The starting design is a 63-residue helical minibinder directed at a bacterial DUF6924 domain-containing protein. All structures and binding effects described here are computed predictions, and none is an experimental finding.

Target sequence: MSELPATHCVPVVRADFSDDQFWAQLKEEITSPTEEGFLANVEFVEDRTLEGLEEAVIVAGFPRAYPYHYRHPVLFVVDSVTVSSAERPLLVVNLNEWDPSRPFRAVPRQVQSIENNLSIANMDFFEFARSVDADGVFRGF

Starting design: MTQVEMNDIVLEVKDQLVEGDFDEEEVEEIIEEYAVEYGMDEDDFEELREKVMRAWERVRRRR

Predicted complex (target, then binder):
Amino acid sequence: MSELPATHCVPVVRADFSDDQFWAQLKEEITSPTEEGFLANVEFVEDRTLEGLEEAVIVAGFPRAYPYHYRHPVLFVVDSVTVSSAERPLLVVNLNEWDPSRPFRAVPRQVQSIENNLSIANMDFFEFARSVDADGVFRGF
Amino acid sequence: MTQVEMNDIVLEVKDQLVEGDFDEEEVEEIIEEYAVEYGMDEDDFEELREKVMRAWERVRRRR
């Protein structure tokens, strides 16, 4: 796996390359502003070597800067589950070591809320993780 | 100022903090510089300070 780029914004990683139209439409939805004018501060990362990899392996591919291990509090992964599911749930991966929460799934319209609130520390990862629906998918509070 | 504007400024400060290795006094100075630059009143300055300090505490724990 090639070394992945440092990103300024929270990465949304393409890990399924089976459908370019799906990917294009997903990006458009994620980057759409809310009624209040909030935007998800994300960057899209496409490296075909990431297809099918576990989230921990993907995380290990991003550069770290001293004194911090990761620039961002969270990573989003678009994988085969995302592509094959009607609600297109992205995998949401915690990058804060003090939070023990495991990854959870989130619908695309919630990427903005998750990213914004984590990036400004208005909320923490576990607050989203404990608020998933019975099927493990976060659709809002 | 609006919530969107405040959040954007908090993100700008946080981005600067993650690029460096600042102590608490240095962080306070940076917050004050941003408040002056954006012409914040006392209420906005207090809100900026509170949000930035919380965000910075989270960044430090990622170490």

The binder meets the target with its first helix, third helix and tail. From the first helix, V4 rests on target F38, while N7, V10 and L11 gather around I120, on a short target helix. Binder L11 and K14 contact target S119, D15 lies against target H8, and E19 forms a salt bridge with target R71. From the third helix, R54 hydrogen-bonds to the backbone of target A121, R58 pairs with target D124, and V59 meets target Y68. The binder's closing arginines, R61 to R63, reach the target's P67, Y68, P73, N96 and W98.

Each candidate is made from, and compared with, the baseline, meaning the best design so far. Substitutions always refer to the binder.

Following L11S... 

Following L11→S + E19→Y, the complex is predicted to be much less stable, and the binder can no longer be placed with confidence. Serine lacks the hydrophobic bulk that L11 lays against target S119 and I120, and tyrosine lacks the charge that pairs E19 with target R71. Either loss could be responsible.

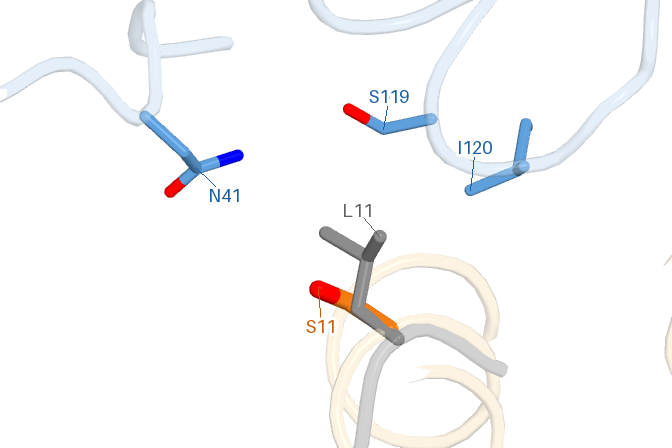
L11→S, overlaid on the baseline pose near target N41, S119 and I120, with the old side chain gray, the new one orange and target residues blue. Only one of the repeated predictions is pictured each time, with dashes for its possible hydrogen bonds; the text follows the consensus of the predictions, so the two can differ.

Taken alone, R58→A is expected to bind about as tightly as the baseline. Alanine gives up the salt bridge to target D124 and only grazes target A121, and binder K14 also stops nestling against target S119. The salt bridge seems dispensable, perhaps because water competes well for exposed charges. The starting design remains the baseline.

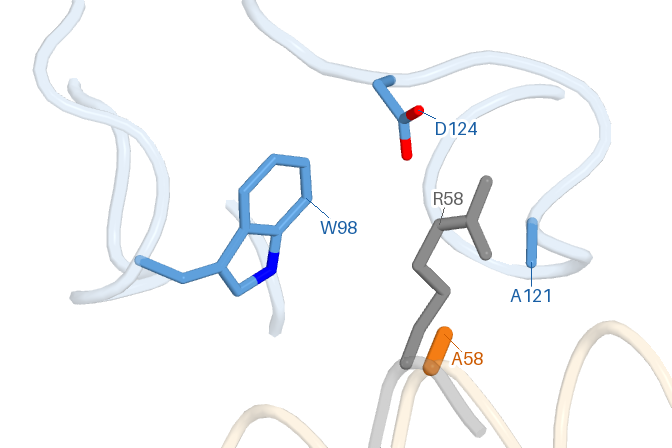
R58→A beside target W98, A121 and D124.

Next, L11→G + R54→Q is examined. Predicted binding is greatly diminished, and no reliable pose emerges. Glycine removes the leucine that covers target S119 and I120, and it also tends to loosen a helix. Glutamine is shorter than arginine and may not reach the backbone of target A121. The pair does not reveal which change costs more.

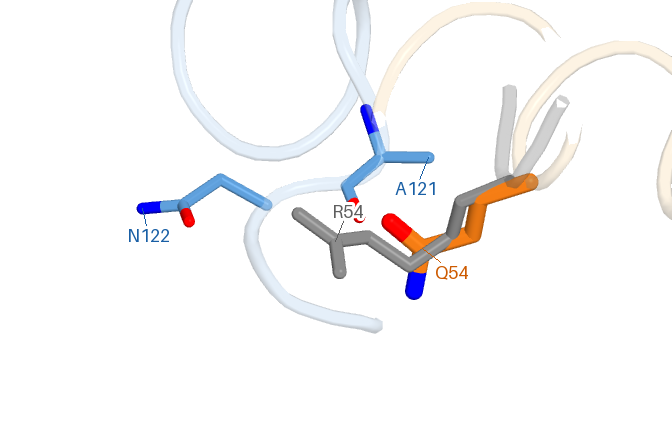
R54→Q, overlaid on the baseline pose near target A121 and N122.

In the V18→A + E19→R variant, the modelled association is weaker than in the baseline, and its geometry is uncertain. Binder V18 originally brushes target Y68 and R71, while E19 attracts R71. An arginine at position 19 would put like charges together, which plausibly adds to any cost of shrinking the valine.

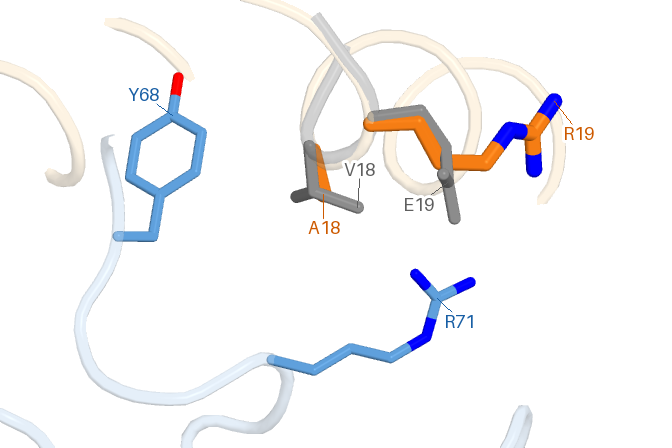
V18→A + E19→R, overlaid on the baseline pose near target Y68 and R71.

Predicted affinity following D21→F turns out essentially unchanged. Neither aspartate nor phenylalanine at this binder loop position keeps a steady contact with the target, although binder V18 settles more closely against target R71. An aromatic ring apparently adds little without a surface to cover, and it is not retained.

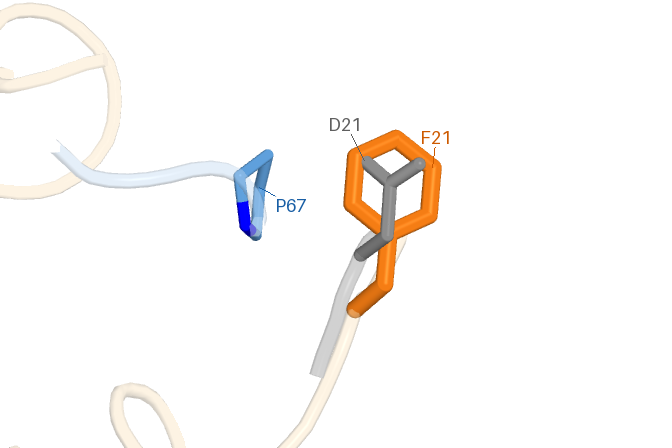
D21→F near target P67.

Following A55→V, the computed complex is much more stable. Alanine on the third helix only skims target I120 and A121, whereas valine sits firmly against both. Its two extra methyl groups probably fill a gap beside these nonpolar residues, so that more hydrophobic surface is shielded from water. The gain comes even though binder K14 loosens its contact with target S119. This candidate becomes the baseline.

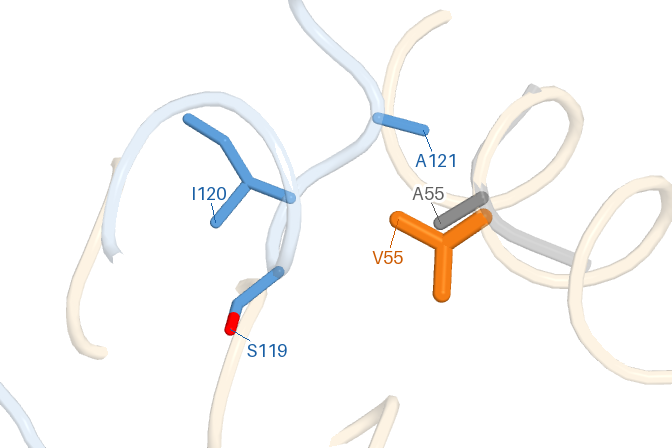
A55→V beside target S119, I120 and A121.

On its own, R61→K may well bind as tightly as the new baseline, according to the prediction. Both side chains lie against target W98. Each offers a long aliphatic stem and a positive tip, which suit an aromatic face, so they appear interchangeable here. R61 stays.

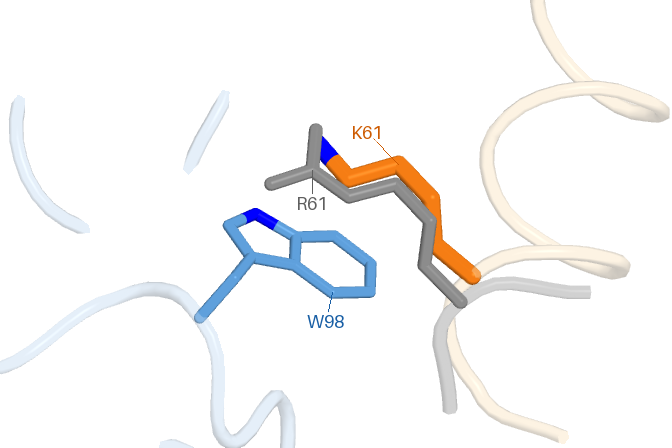
R61→K beside target W98.

When D21→M + R54→N is examined, computed binding is sharply diminished. Methionine finds a new contact with target P67, binder K14 returns to target S119, and binder R62 gains a hydrogen bond to the backbone of target R71. Asparagine, however, loses the hydrogen bond from position 54 to target A121 and scarcely reaches that residue. Since position 21 has already tolerated a large hydrophobic group, the missing arginine is the likelier cause.

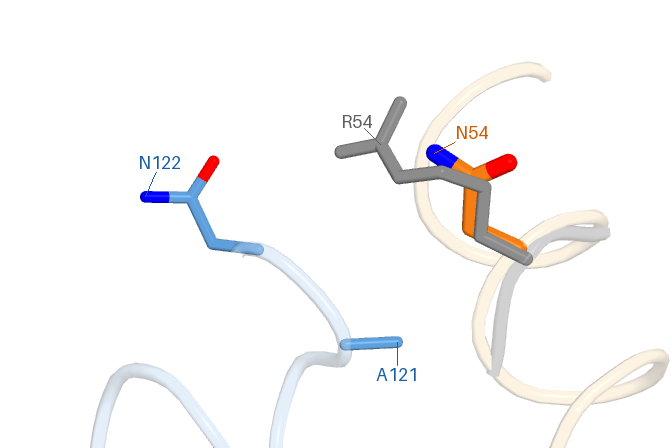
R54→N beside target A121 and N122.

In the V18→A variant, the hold on the target is predicted to be weaker than in the baseline. Valine lightly touches target Y68 and R71, while alanine keeps only the faint contact with R71. Binder K14 gains a hydrogen bond to the backbone of target S119, but the net result is still a loss. Such small contact changes explain it only partly, though valine may help shelter the edge of the interface.

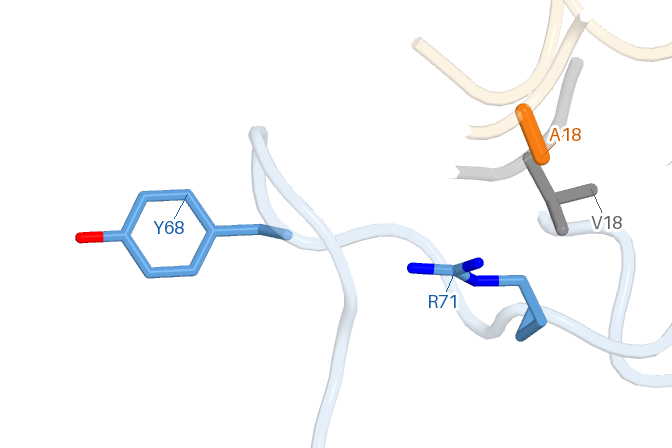
V18→A near target Y68 and R71.

Modelled affinity following G20→D + V55→T turns out far lower. Binder G20 loses its slight contact with target Y68 on becoming aspartate. Threonine hydrogen-bonds to the backbone of target I120 but gives up valine's close packing with I120 and A121. The two side chains have nearly the same shape, which suggests that a hydroxyl is a poor replacement for a methyl at this nonpolar site. Losing a flexible glycine may also strain the binder's loop.

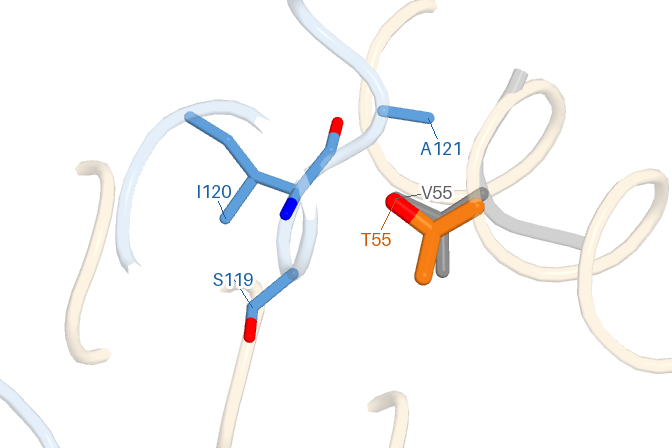
V55→T beside target S119, I120 and A121.

Following R54→S, the complex is predicted to be far less stable, with no dependable placement of the binder. This candidate isolates position 54. Arginine both lies against target A121 and hydrogen-bonds to its backbone. Serine can also donate a hydrogen bond, but it is presumably much too short to span that distance.

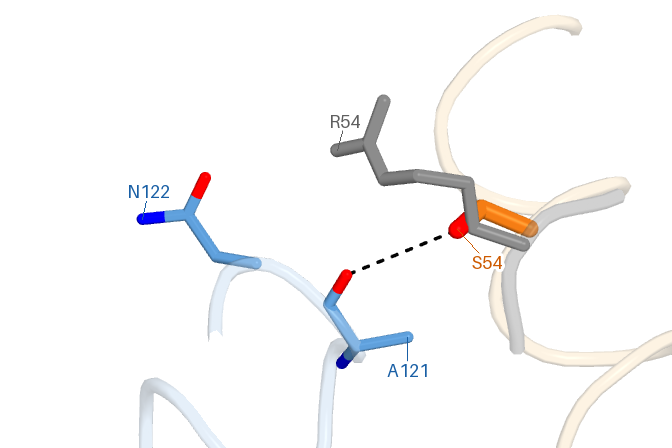
R54→S beside target A121 and N122.

The K14→T + R63→Y variant is expected to bind far less tightly than the baseline, and its pose is unresolved. In the baseline, K14 only grazes target S119 and R63 rests on target P67. Both substitutions remove a positive charge facing an acidic protein, and the branched threonine is also less suited to a helix. These modest contacts do not by themselves explain so large a loss.

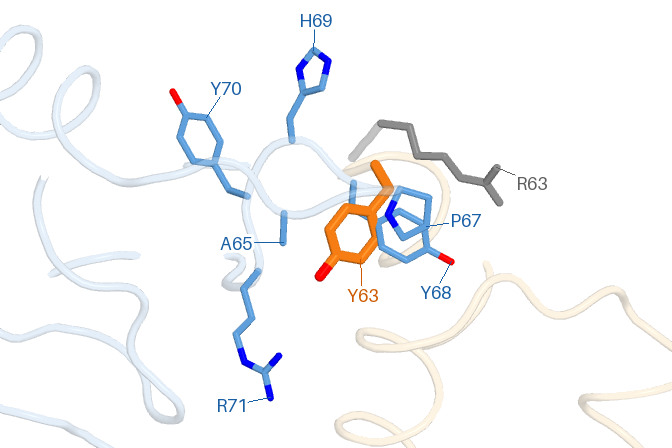
R63→Y, overlaid on the baseline pose near target A65 and P67 to R71.

Here V59→I is examined, and predicted binding is practically unaffected. In the present baseline, V59 has no steady target contact, and isoleucine just reaches target H69. Unlike the enlargement at position 55, this extra carbon seems to have no gap to fill. Valine is kept.

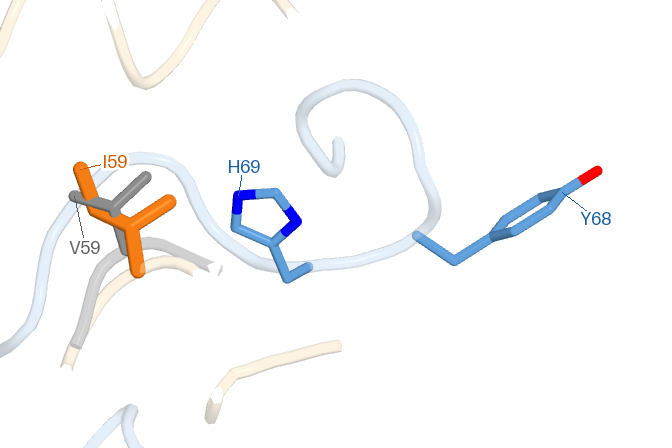
V59→I near target Y68 and H69.

In the R54→V variant, the computed interaction is much weaker than in the baseline, and the binder finds no convincing position. Valine's short, nonpolar side chain cannot reproduce arginine's hydrogen bond to target A121. Although valine suits the neighboring position 55, position 54 appears to need both reach and a donor group.

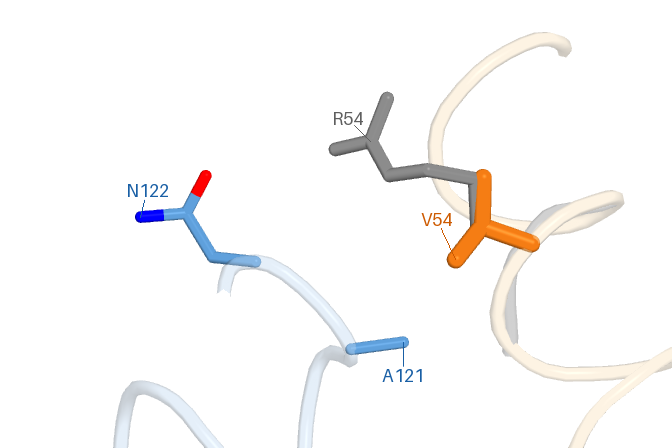
R54→V, overlaid on the baseline pose near target A121 and N122.

Predicted affinity following E19→R + R54→Q turns out much lower, again without a trustworthy pose. The first substitution replaces the acidic partner of target R71 with a like charge, and the second shortens the side chain that reaches target A121. Their separate costs are unknown, but the result agrees with the earlier changes at both positions.

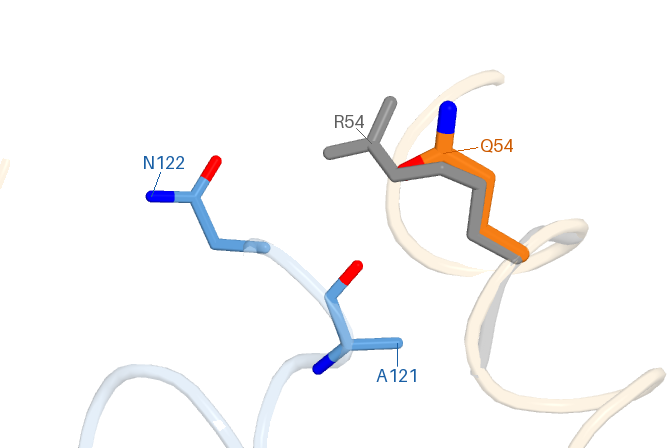
R54→Q, overlaid on the baseline pose near target A121 and N122.

Following K14→R + E19→D, the modelled complex is more stable. Where lysine only grazes target S119, arginine lies against it and hydrogen-bonds to the backbones of both S119 and R71. Its broad guanidinium group carries several donors, which probably lets it bridge these two segments of the target. Aspartate preserves the salt bridge to target R71 with a shorter side chain, and binder N7 gains contact with target F38. The credit cannot be divided between the substitutions, and both enter the baseline.

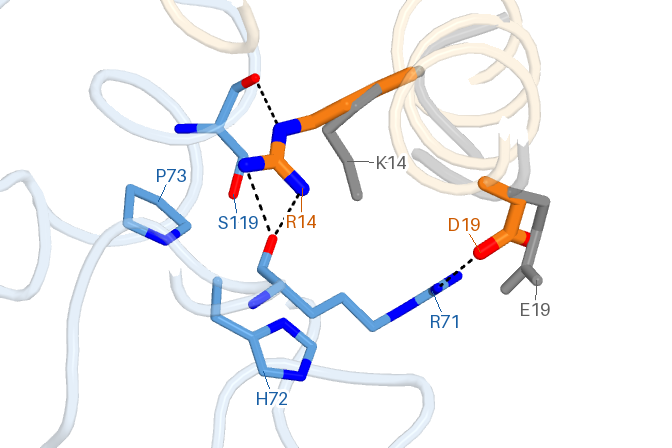
K14→R + E19→D beside target R71, H72, P73 and S119.

The V10→L + D19→P variant may well bind less tightly than this baseline, by the same modelling. Leucine meets target I120 just as valine does. Proline, however, exchanges the salt bridge to target R71 for a glancing contact with target Y66, and it may distort the end of the first helix. Binder R62 gains contact with target P73, while L11 slips away from target S119. The lost charge pair is a plausible cause, though it is not isolated.

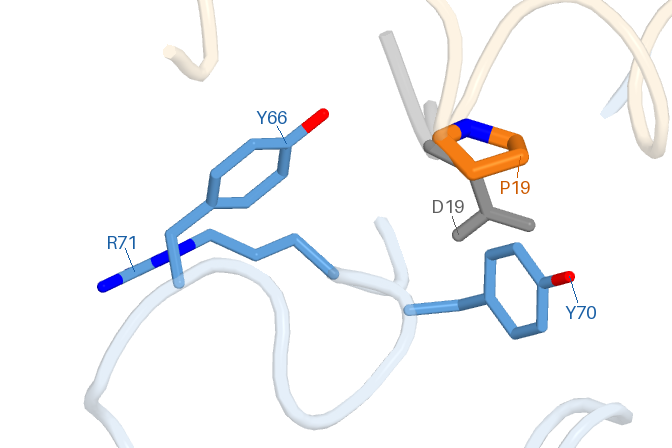
D19→P near target Y66, Y70 and R71.

Next, D19→T + V55→G is examined. Predicted binding is severely diminished, and the arrangement of the complex becomes uncertain. Threonine cannot form aspartate's salt bridge with target R71. Glycine removes the side chain that fits against target I120 and may also destabilize the third helix, so both helices probably lose a point of support.

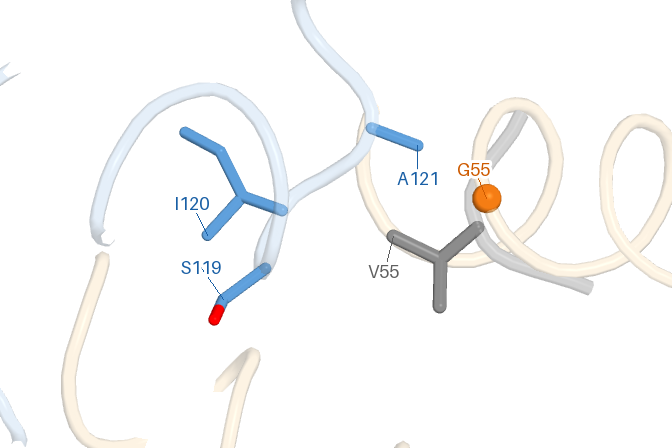
V55→G, overlaid on the baseline pose near target S119, I120 and A121.

In the Q3→K + D15→Y variant, the predicted association is stronger than in the baseline. Position 3 only brushes target F38, whether it holds glutamine or lysine. Binder D15 by now has a hydrogen bond to target H8 and a salt bridge to target R71, and tyrosine trades both for packing against H8. Elsewhere, binder R14 gains contact with target P73, and D21 hydrogen-bonds to target Y66. Ring-to-ring contact with the histidine may be worth more than the polar pairings, especially as D19 still serves R71, but the added lysine could also contribute. Both substitutions are carried forward.

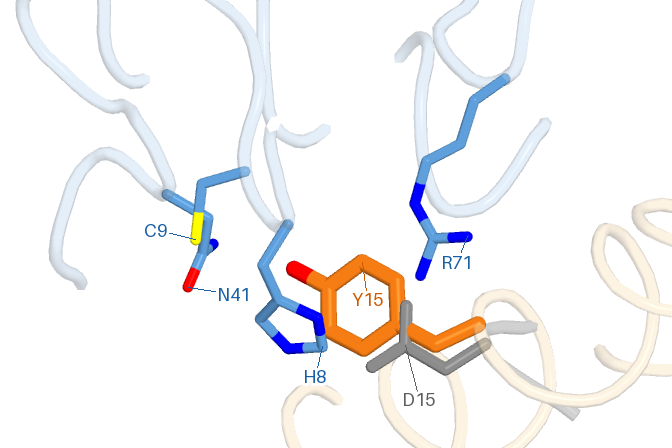
D15→Y beside target H8, C9, N41 and R71.

That candidate is the best design overall. It combines Q3→K + K14→R + D15→Y + E19→D + A55→V, has a confidently modelled interface, and is predicted to bind far better than the starting design.

Final design: MTKVEMNDIVLEVRYQLVDGDFDEEEVEEIIEEYAVEYGMDEDDFEELREKVMRVWERVRRRR

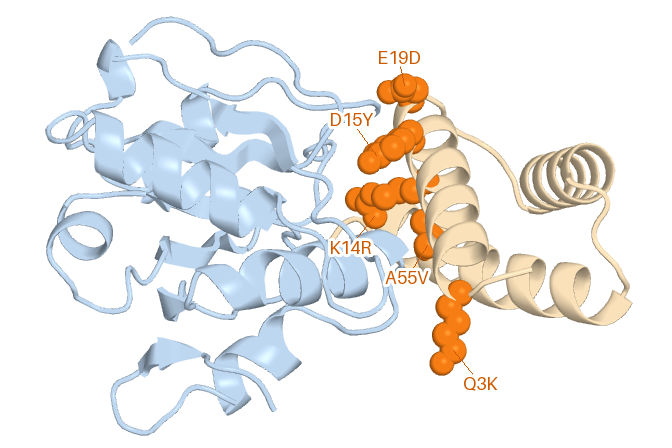
The whole final complex, with the target pale blue, the binder pale orange and the side chains that differ from the start shown as orange spheres.

The predictions favor a binder that surrounds target S119, I120 and A121 with closely fitted nonpolar groups and backbone hydrogen bonds. The clearest preferences are valine at binder position 55, against I120, and arginine at 54, reaching the backbone of A121. Binder V10 and L11 complete the hydrophobic cover, although they are varied only in paired substitutions. Around this center, the favored design has arginine at 14 to bridge target S119 and R71, valine at 18 and an acid at 19 to engage R71, and tyrosine at 15 against target H8. Of these, only the valine is tested alone.

The contacts from binder positions 58, 59 and 61 appear more forgiving, and added bulk brings no predicted gain where it finds little target surface. The predictions argue against shortening R54 or V18. With the less direct evidence of paired changes, they also disfavor small or polar residues at 11 and 55, and a neutral or positive side chain at 19, opposite the target's R71.